# Nanobody edits against a resolvase N-terminal domain

The starting design is a nanobody that sits across helices and loops of the N-terminal domain of a Pseudonocardiaceae resolvase.

Target: MMAVTDDELLQLLAVPRVVYGYLRPETSGALEIAAWHKDMAHFCGEAGYQLAGVFTDRGVPHDCVKRAGLSGLLDVLELPETYGLVVPSIEHLSRDDTTLKILGLLISNTKAHIIVMDRA

Starting design: EVQLLESGGGLVQPGGSLRLSCAASGFIFDFRSMSWVRQAPGKGPEWVSGINYFGSSTYYADSVKGRFTISRDNSKNTLYLQMNSLRAEDTAVYYCARAAFLEGVVRISYRGQGTLVTVSS

Predicted complex (target, then binder):
Amino acid sequence: MMAVTDDELLQLLAVPRVVYGYLRPETSGALEIAAWHKDMAHFCGEAGYQLAGVFTDRGVPHDCVKRAGLSGLLDVLELPETYGLVVPSIEHLSRDDTTLKILGLLISNTKAHIIVMDRA
Amino acid sequence: EVQLLESGGGLVQPGGSLRLSCAASGFIFDFRSMSWVRQAPGKGPEWVSGINYFGSSTYYADSVKGRFTISRDNSKNTLYLQMNSLRAEDTAVYYCARAAFLEGVVRISYRGQGTLVTVSS
């Protein structure tokens, strides 16, 4: 019999871990974006995350750091109830190493977890 | 450490103008949305205005739209609120904030100590 802390008890009661999705579609049909929303919702449901919203930067180049959707994402990642962000693949953040380092720094300052669906 | 220091508050007559400033430090200001939030005595916080981190989009509560202008100078790590046509109901402590606006509710991650604006004859 193991002792259970208050934090462990809350986890055993299935308190949801709140996450936000992020998408940067390069070739963006409405059907493709809807498919990513659906896949992300399915992934989060199976993993026990509560998907509270999805931020999207349509048509933004992978090596651009000035992103409206990212700006909104960073705001919610700082909230104390937010566990992290979910991306379908790291390419939604960037394919450029320098850009990934910059975005990684911005995200790490929020202390949020980064969840990559294709690595799960 | 995140630090936000508001200034420029004071006593002003109705119809007057006032410019608030917020000096930011302890984070990369250029990559954060910023907001002004106010709190009148005995009331809850009210989101006033917001600006995205590269300045292309500005947002305003209906109660201040057309009278207030938010701006930022990333080279000086400074956020501004130009307040014109002030009314008695604008009396509040004004906070510079990093906040999220979710489903009509402001959630404040960080704010400064605030600066008092009093609009009175």

Numbering runs sequentially along each chain, without an antibody scheme, and residues are the binder's unless marked as the target's. CDR2 lies against target residues 65–71, CDR3 covers target D75, V76, E78, L79 and E81, and CDR1 spans both patches and reaches target L106.

All structures and outcomes here are computed, not measured. Each design is made from, and compared with, the template: the best design so far.

## R32→N + Y53→N

What does R32→N + Y53→N do to predicted binding?

Result: Predicted binding weakens, and the starting design remains the template. There, R32 forms a salt bridge with target E78, and Y53 hydrogen-bonds to the backbone of target V65 and R67. The variant cannot be placed reliably, but short, neutral asparagines may preserve neither interaction.

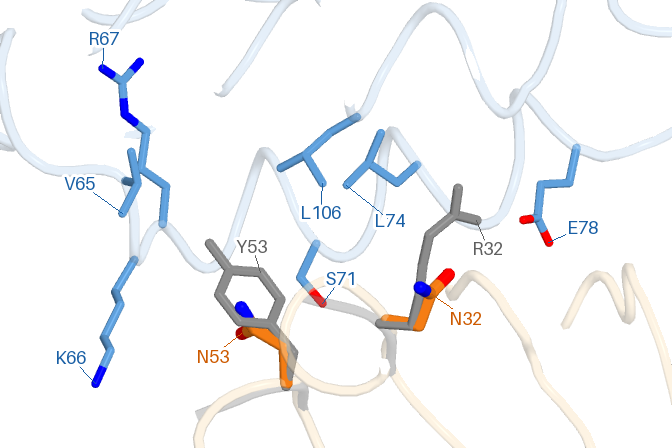
R32→N + Y53→N on the template's pose near target V65, R67 and E78, with old side chains gray, new ones orange and target residues blue. Dashes in these pictures mark polar contacts in a single prediction; the discussion ignores those that don't recur across predictions.

## Y53→W + A100→F + S109→N

Is Y53→W + A100→F + S109→N a predicted gain, loss or neutral change?

Result: A predicted loss. In the template, A100 nestles against target D75, V76 and L79, while S109 only grazes the surface. Larger rings at 53 and 100 may crowd the interface, though the new contacts are uncertain.

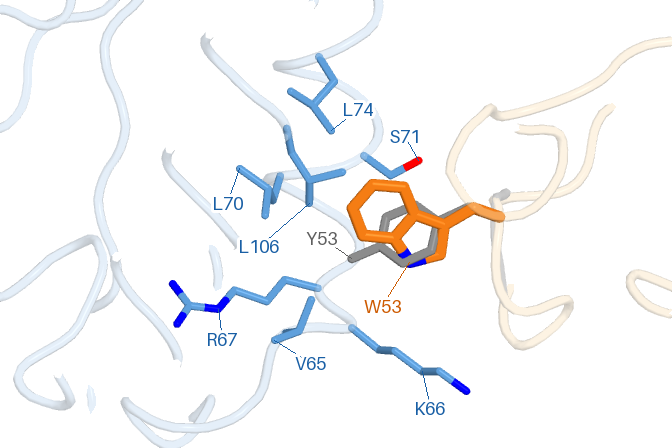
Y53→W near target K66, R67 and S71.

## R107→F + S109→D

Could R107→F + S109→D cost the binder some of its modelled grip?

Result: Yes, the modelled grip loosens. R107 rests on target L79 and pairs with target E81. Phenylalanine could offer packing but no salt bridge. Without a dependable pose, the two edits' effects remain unresolved.

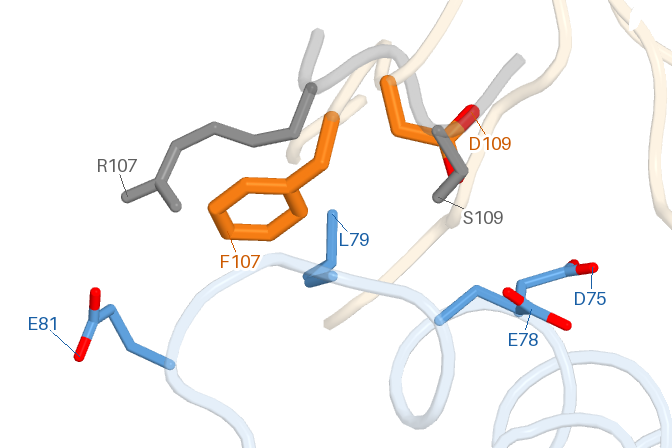
R107→F + S109→D near target E78, L79 and E81.

## L102→W + R107→Y + Y110→R

How does L102→W + R107→Y + Y110→R affect computed binding?

Result: Computed binding becomes weaker. The original side chains lie against target V76, L79 and E78, respectively. No clear pose emerges, but added bulk at 102 or lost charge at 107 could contribute.

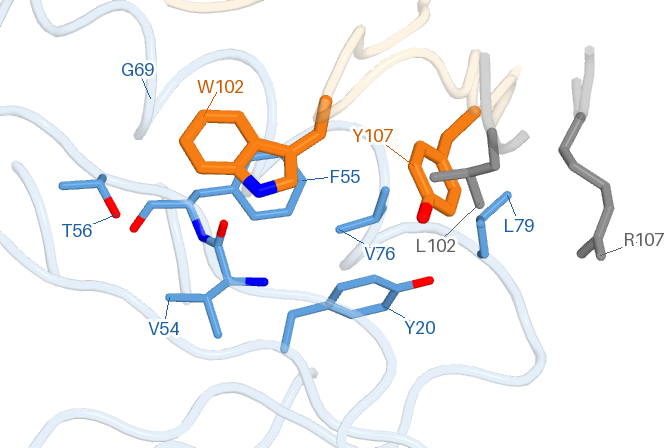
L102→W + R107→Y on the template's pose near target Y20, V76 and L79.

## R32→K + L102→I + Y110→W

Which label fits R32→K + L102→I + Y110→W: predicted gain, loss or neutral?

Result: Predicted loss. R32 and Y110 meet target E78, and L102 meets target V76. Each edit keeps its chemical class, yet the binder's placement becomes uncertain, suggesting that exact shape matters somewhere among them.

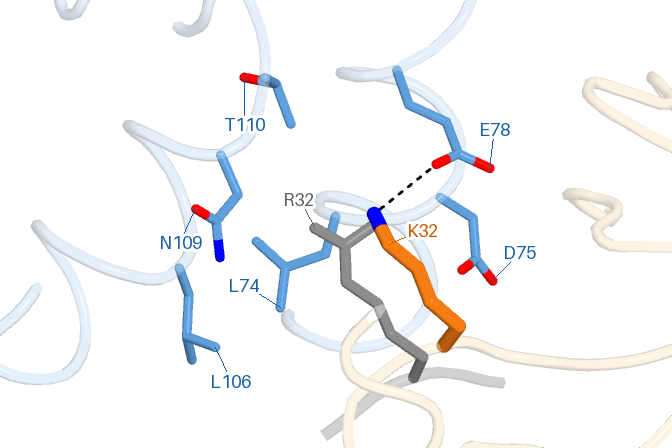
R32→K near target D75 and E78.

## F31→L + R98→Y + Y110→N

Could F31→L + R98→Y + Y110→N loosen the predicted grip?

Result: Yes, it is predicted to loosen. F31 touches target V65 and L106, while R98 and Y110 engage target E78. The new arrangement is unclear, but tyrosine cannot replace R98's salt bridge, which is one possible cost.

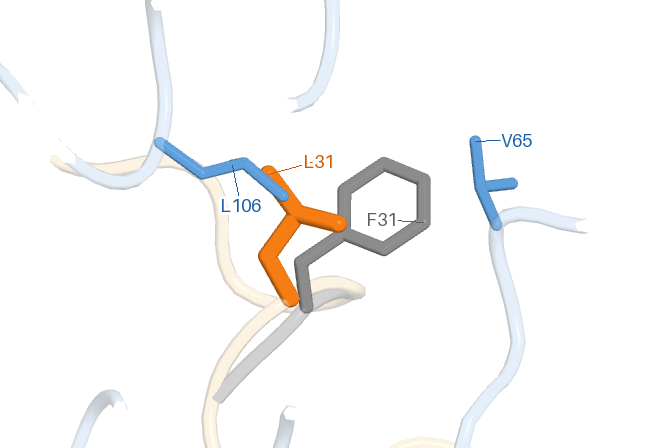
F31→L on the template's pose near target V65 and L106.

## Y53→Q + A99→R + S109→K

What consequence is expected from Y53→Q + A99→R + S109→K?

Result: Binding is expected to weaken. Y53 lies along target K66, R67 and S71, whereas A99 and S109 just brush the acidic patch. Adding positive charge there looks complementary, but long side chains may not fit. No reliable pose settles this.

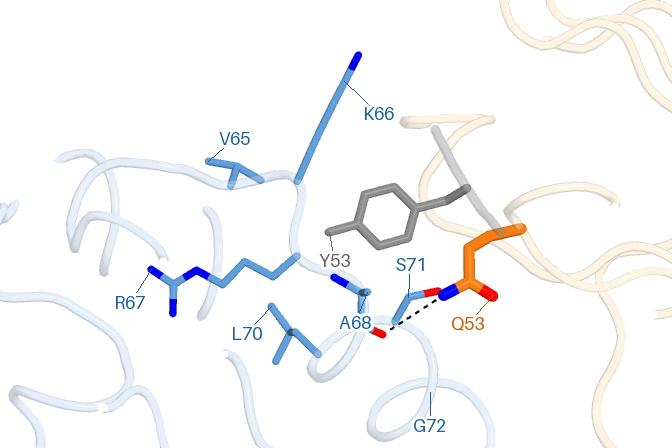
Y53→Q near target K66, R67 and S71.

## F31→Y + R107→N

Is F31→Y + R107→N a computed gain, loss or neutral change?

Result: A computed loss. Tyrosine adds a hydroxyl where F31 meets nonpolar target V65 and L106, and asparagine removes the charge facing target E81. Either could hurt, though the variant's contacts are unknown.

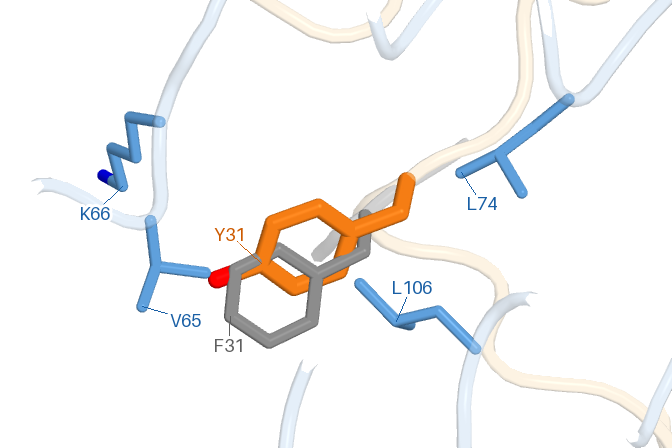
F31→Y near target V65 and L106.

## I28→L + R32→N + F54→I

Might I28→L + R32→N + F54→I cost some modelled grip?

Result: Yes, the modelled grip slackens. I28 skims target L106, and F54 leans on target K66, R67 and A68. The pose is unresolved, but this design again removes R32's salt bridge to target E78, hinting that it matters.

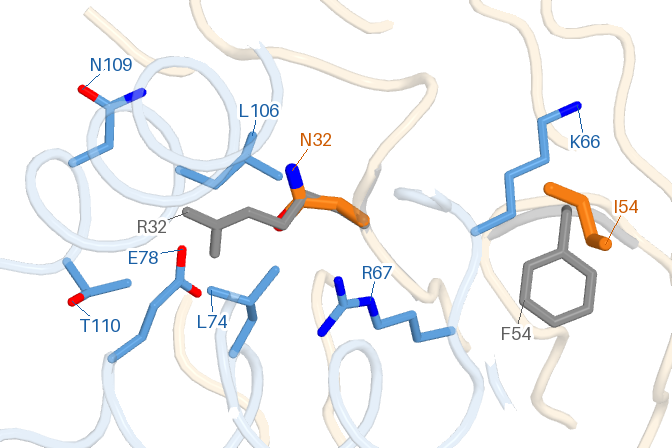
R32→N + F54→I on the template's pose near target K66, R67 and E78.

## I28→M + A99→N

What does I28→M + A99→N mean for predicted binding?

Result: Predicted binding weakens, with no trustworthy pose. I28 and A99 hardly reach target L106 and D75, respectively, so the contacts do not explain this outcome.

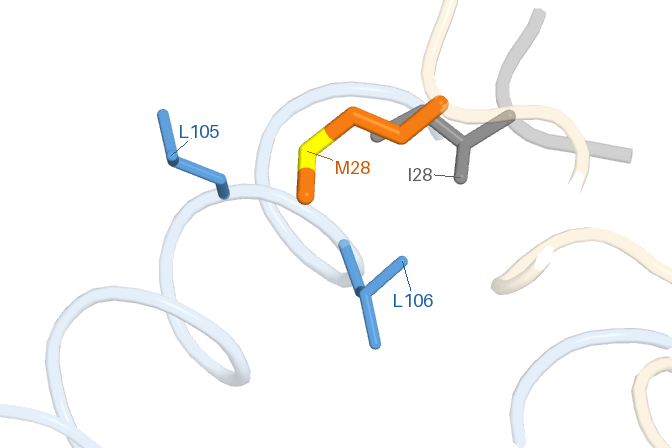
I28→M near target L105 and L106.

## F31→Q + R98→N

Does F31→Q + R98→N rate as a predicted gain, loss or neutral change?

Result: A predicted loss. Neutral amides replace a ring against target V65 and L106 and a charge paired with target E78. They probably suit these partners less well, although their placement is uncertain.

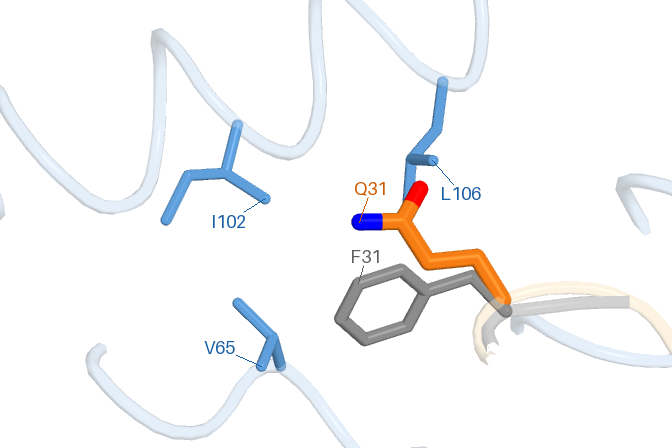
F31→Q on the template's pose near target V65 and L106.

## F54→Y + A100→M

Could F54→Y + A100→M weaken the computed grip?

Result: Yes, the computed grip weakens, and the starting design is still the template. Tyrosine keeps the ring that meets target K66, R67 and A68. Methionine, like phenylalanine earlier, may be too large beside target D75 and V76, but no firm pose confirms it.

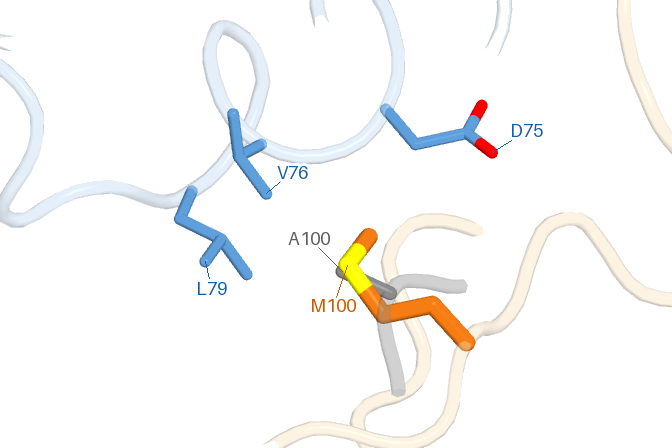
A100→M near target D75, V76 and L79.

## F54→D + E103→G + S109→D

What consequence does F54→D + E103→G + S109→D have for predicted binding?

Result: Predicted binding becomes stronger, and this design becomes the template. D54 gives up F54's packing, and position 103 has no lasting target contact before or after. D109 presses against target E78 despite their like charges.

These local contacts hardly explain the gain. Elsewhere, D30 gains a salt bridge with target K66, and F31 gains packing against target L74 and a backbone hydrogen bond to target S71. Y53 loses its bond to the backbone of target R67. The binder may be settling differently, with no single edit identifiable as the cause.

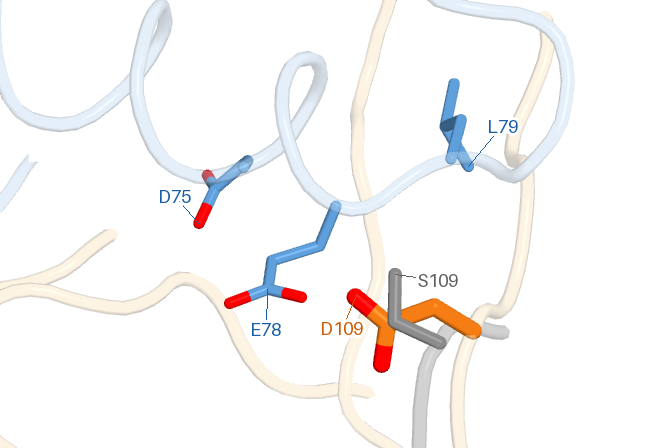
S109→D near target D75, E78 and L79.

## F31→M + S33→W + R107→F

Is F31→M + S33→W + R107→F a modelled gain, loss or neutral change?

Result: A large modelled loss. In the template, F31 touches target V65, K66, L74 and L106, S33 hydrogen-bonds to target D75, and R107 pairs with target E81. The variant has no convincing pose. Crowding at 33 or the missing salt bridge could be responsible.

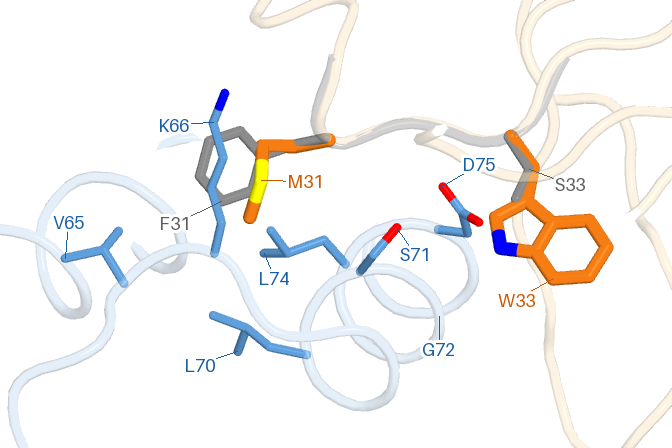
F31→M + S33→W on the template's pose near target S71, L74 and D75.

## R32→F + L102→A

Could R32→F + L102→A cost some predicted grip?

Result: Yes, the predicted grip loosens greatly. In this template, R32 forms a salt bridge with target D75, and L102 lies against target Y20 and V76. The edits remove charge and nonpolar reach, both plausible costs, though the resulting contacts are undetermined.

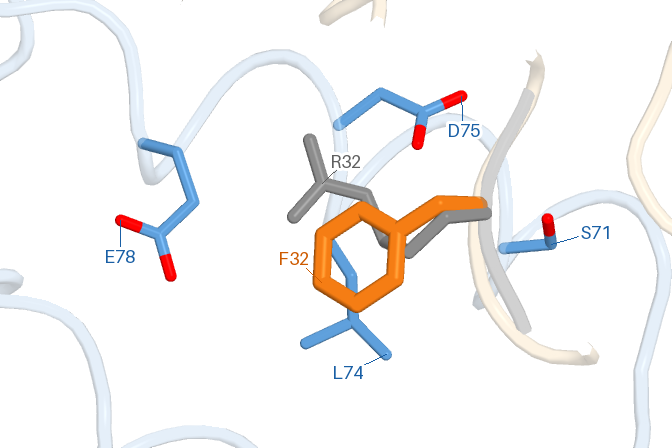
R32→F on the template's pose near target L74, D75 and E78.

## S33→R + Y53→Q

How does S33→R + Y53→Q change computed binding?

Result: Computed binding becomes far weaker, and the template stays. The edits remove the hydroxyl bonded to target D75 and the ring against target A68 and S71. The pose is doubtful, but arginine, like tryptophan, may be too bulky at 33 despite its complementary charge.

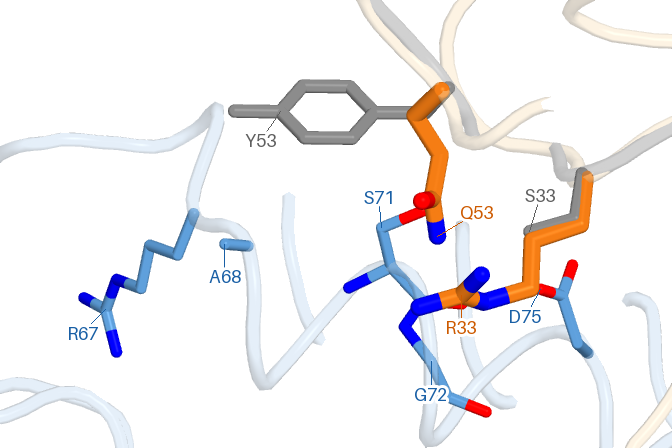
S33→R + Y53→Q on the template's pose near target A68, S71 and D75.

## I28→F + F31→M

Which label fits I28→F + F31→M: predicted gain, loss or neutral?

Result: A large predicted gain, and both edits are kept. F28 retains I28's contact with target L106 and adds target N109. M31 trades target V65 for target L70, while keeping contact with target K66, L74 and L106 and the backbone bond to target S71.

A flexible methionine beside a broader ring may fit this largely nonpolar patch better. Neither edit is isolated, and F31→M also appears in a large predicted loss, so its companions matter.

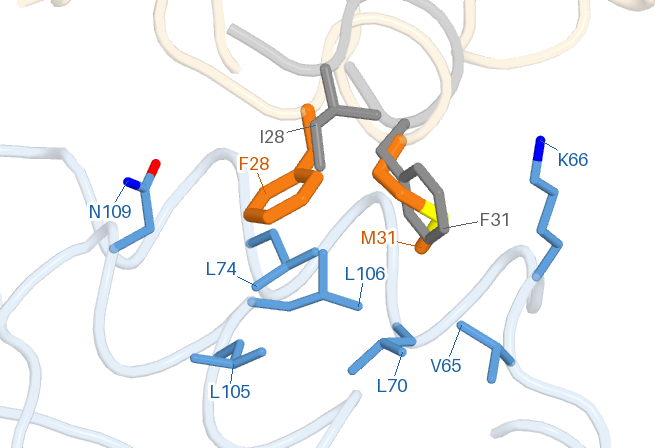
I28→F + F31→M near target L70, L74, L106 and N109.

## What this target wants

The best design carries I28→F + F31→M + F54→D + E103→G + S109→D. It has a confidently modelled interface and is predicted to bind far better than the start.

Final design: EVQLLESGGGLVQPGGSLRLSCAASGFFFDMRSMSWVRQAPGKGPEWVSGINYDGSSTYYADSVKGRFTISRDNSKNTLYLQMNSLRAEDTAVYYCARAAFLGGVVRIDYRGQGTLVTVSS

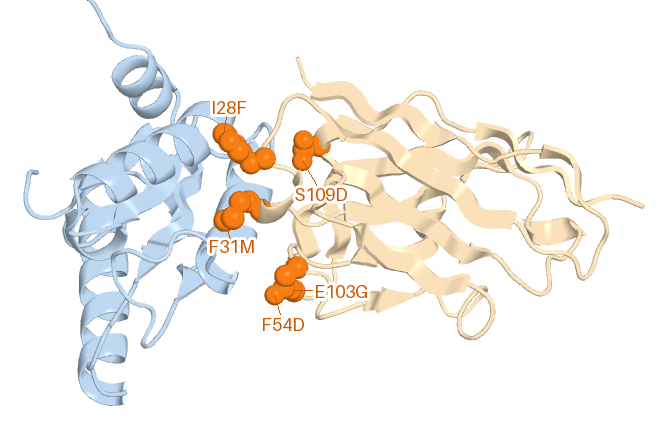
The final complex, with the target pale blue, the binder pale orange and side chains that differ from the start as orange spheres.

The predictions favor nonpolar packing around target L70, L74 and L106, supplied by aromatic F28 and flexible M31. Y53 adds a ring against target A68 and S71, and L102 covers target Y20 and V76.

They also favor matched charges: R32 with target D75 and E78, R98 with target E78, R107 with target E81, and D30 with target K66. D109 beside target E78 is a tolerated exception, and position 54 need not make steady contact.

Because the edits come in groups, the cautions are inferences. The predictions favor keeping S33 small and able to hydrogen-bond to target D75, and keeping A100 compact. They discourage bulk at those positions, polar side chains at 31, and replacing Y53 or the interface arginines.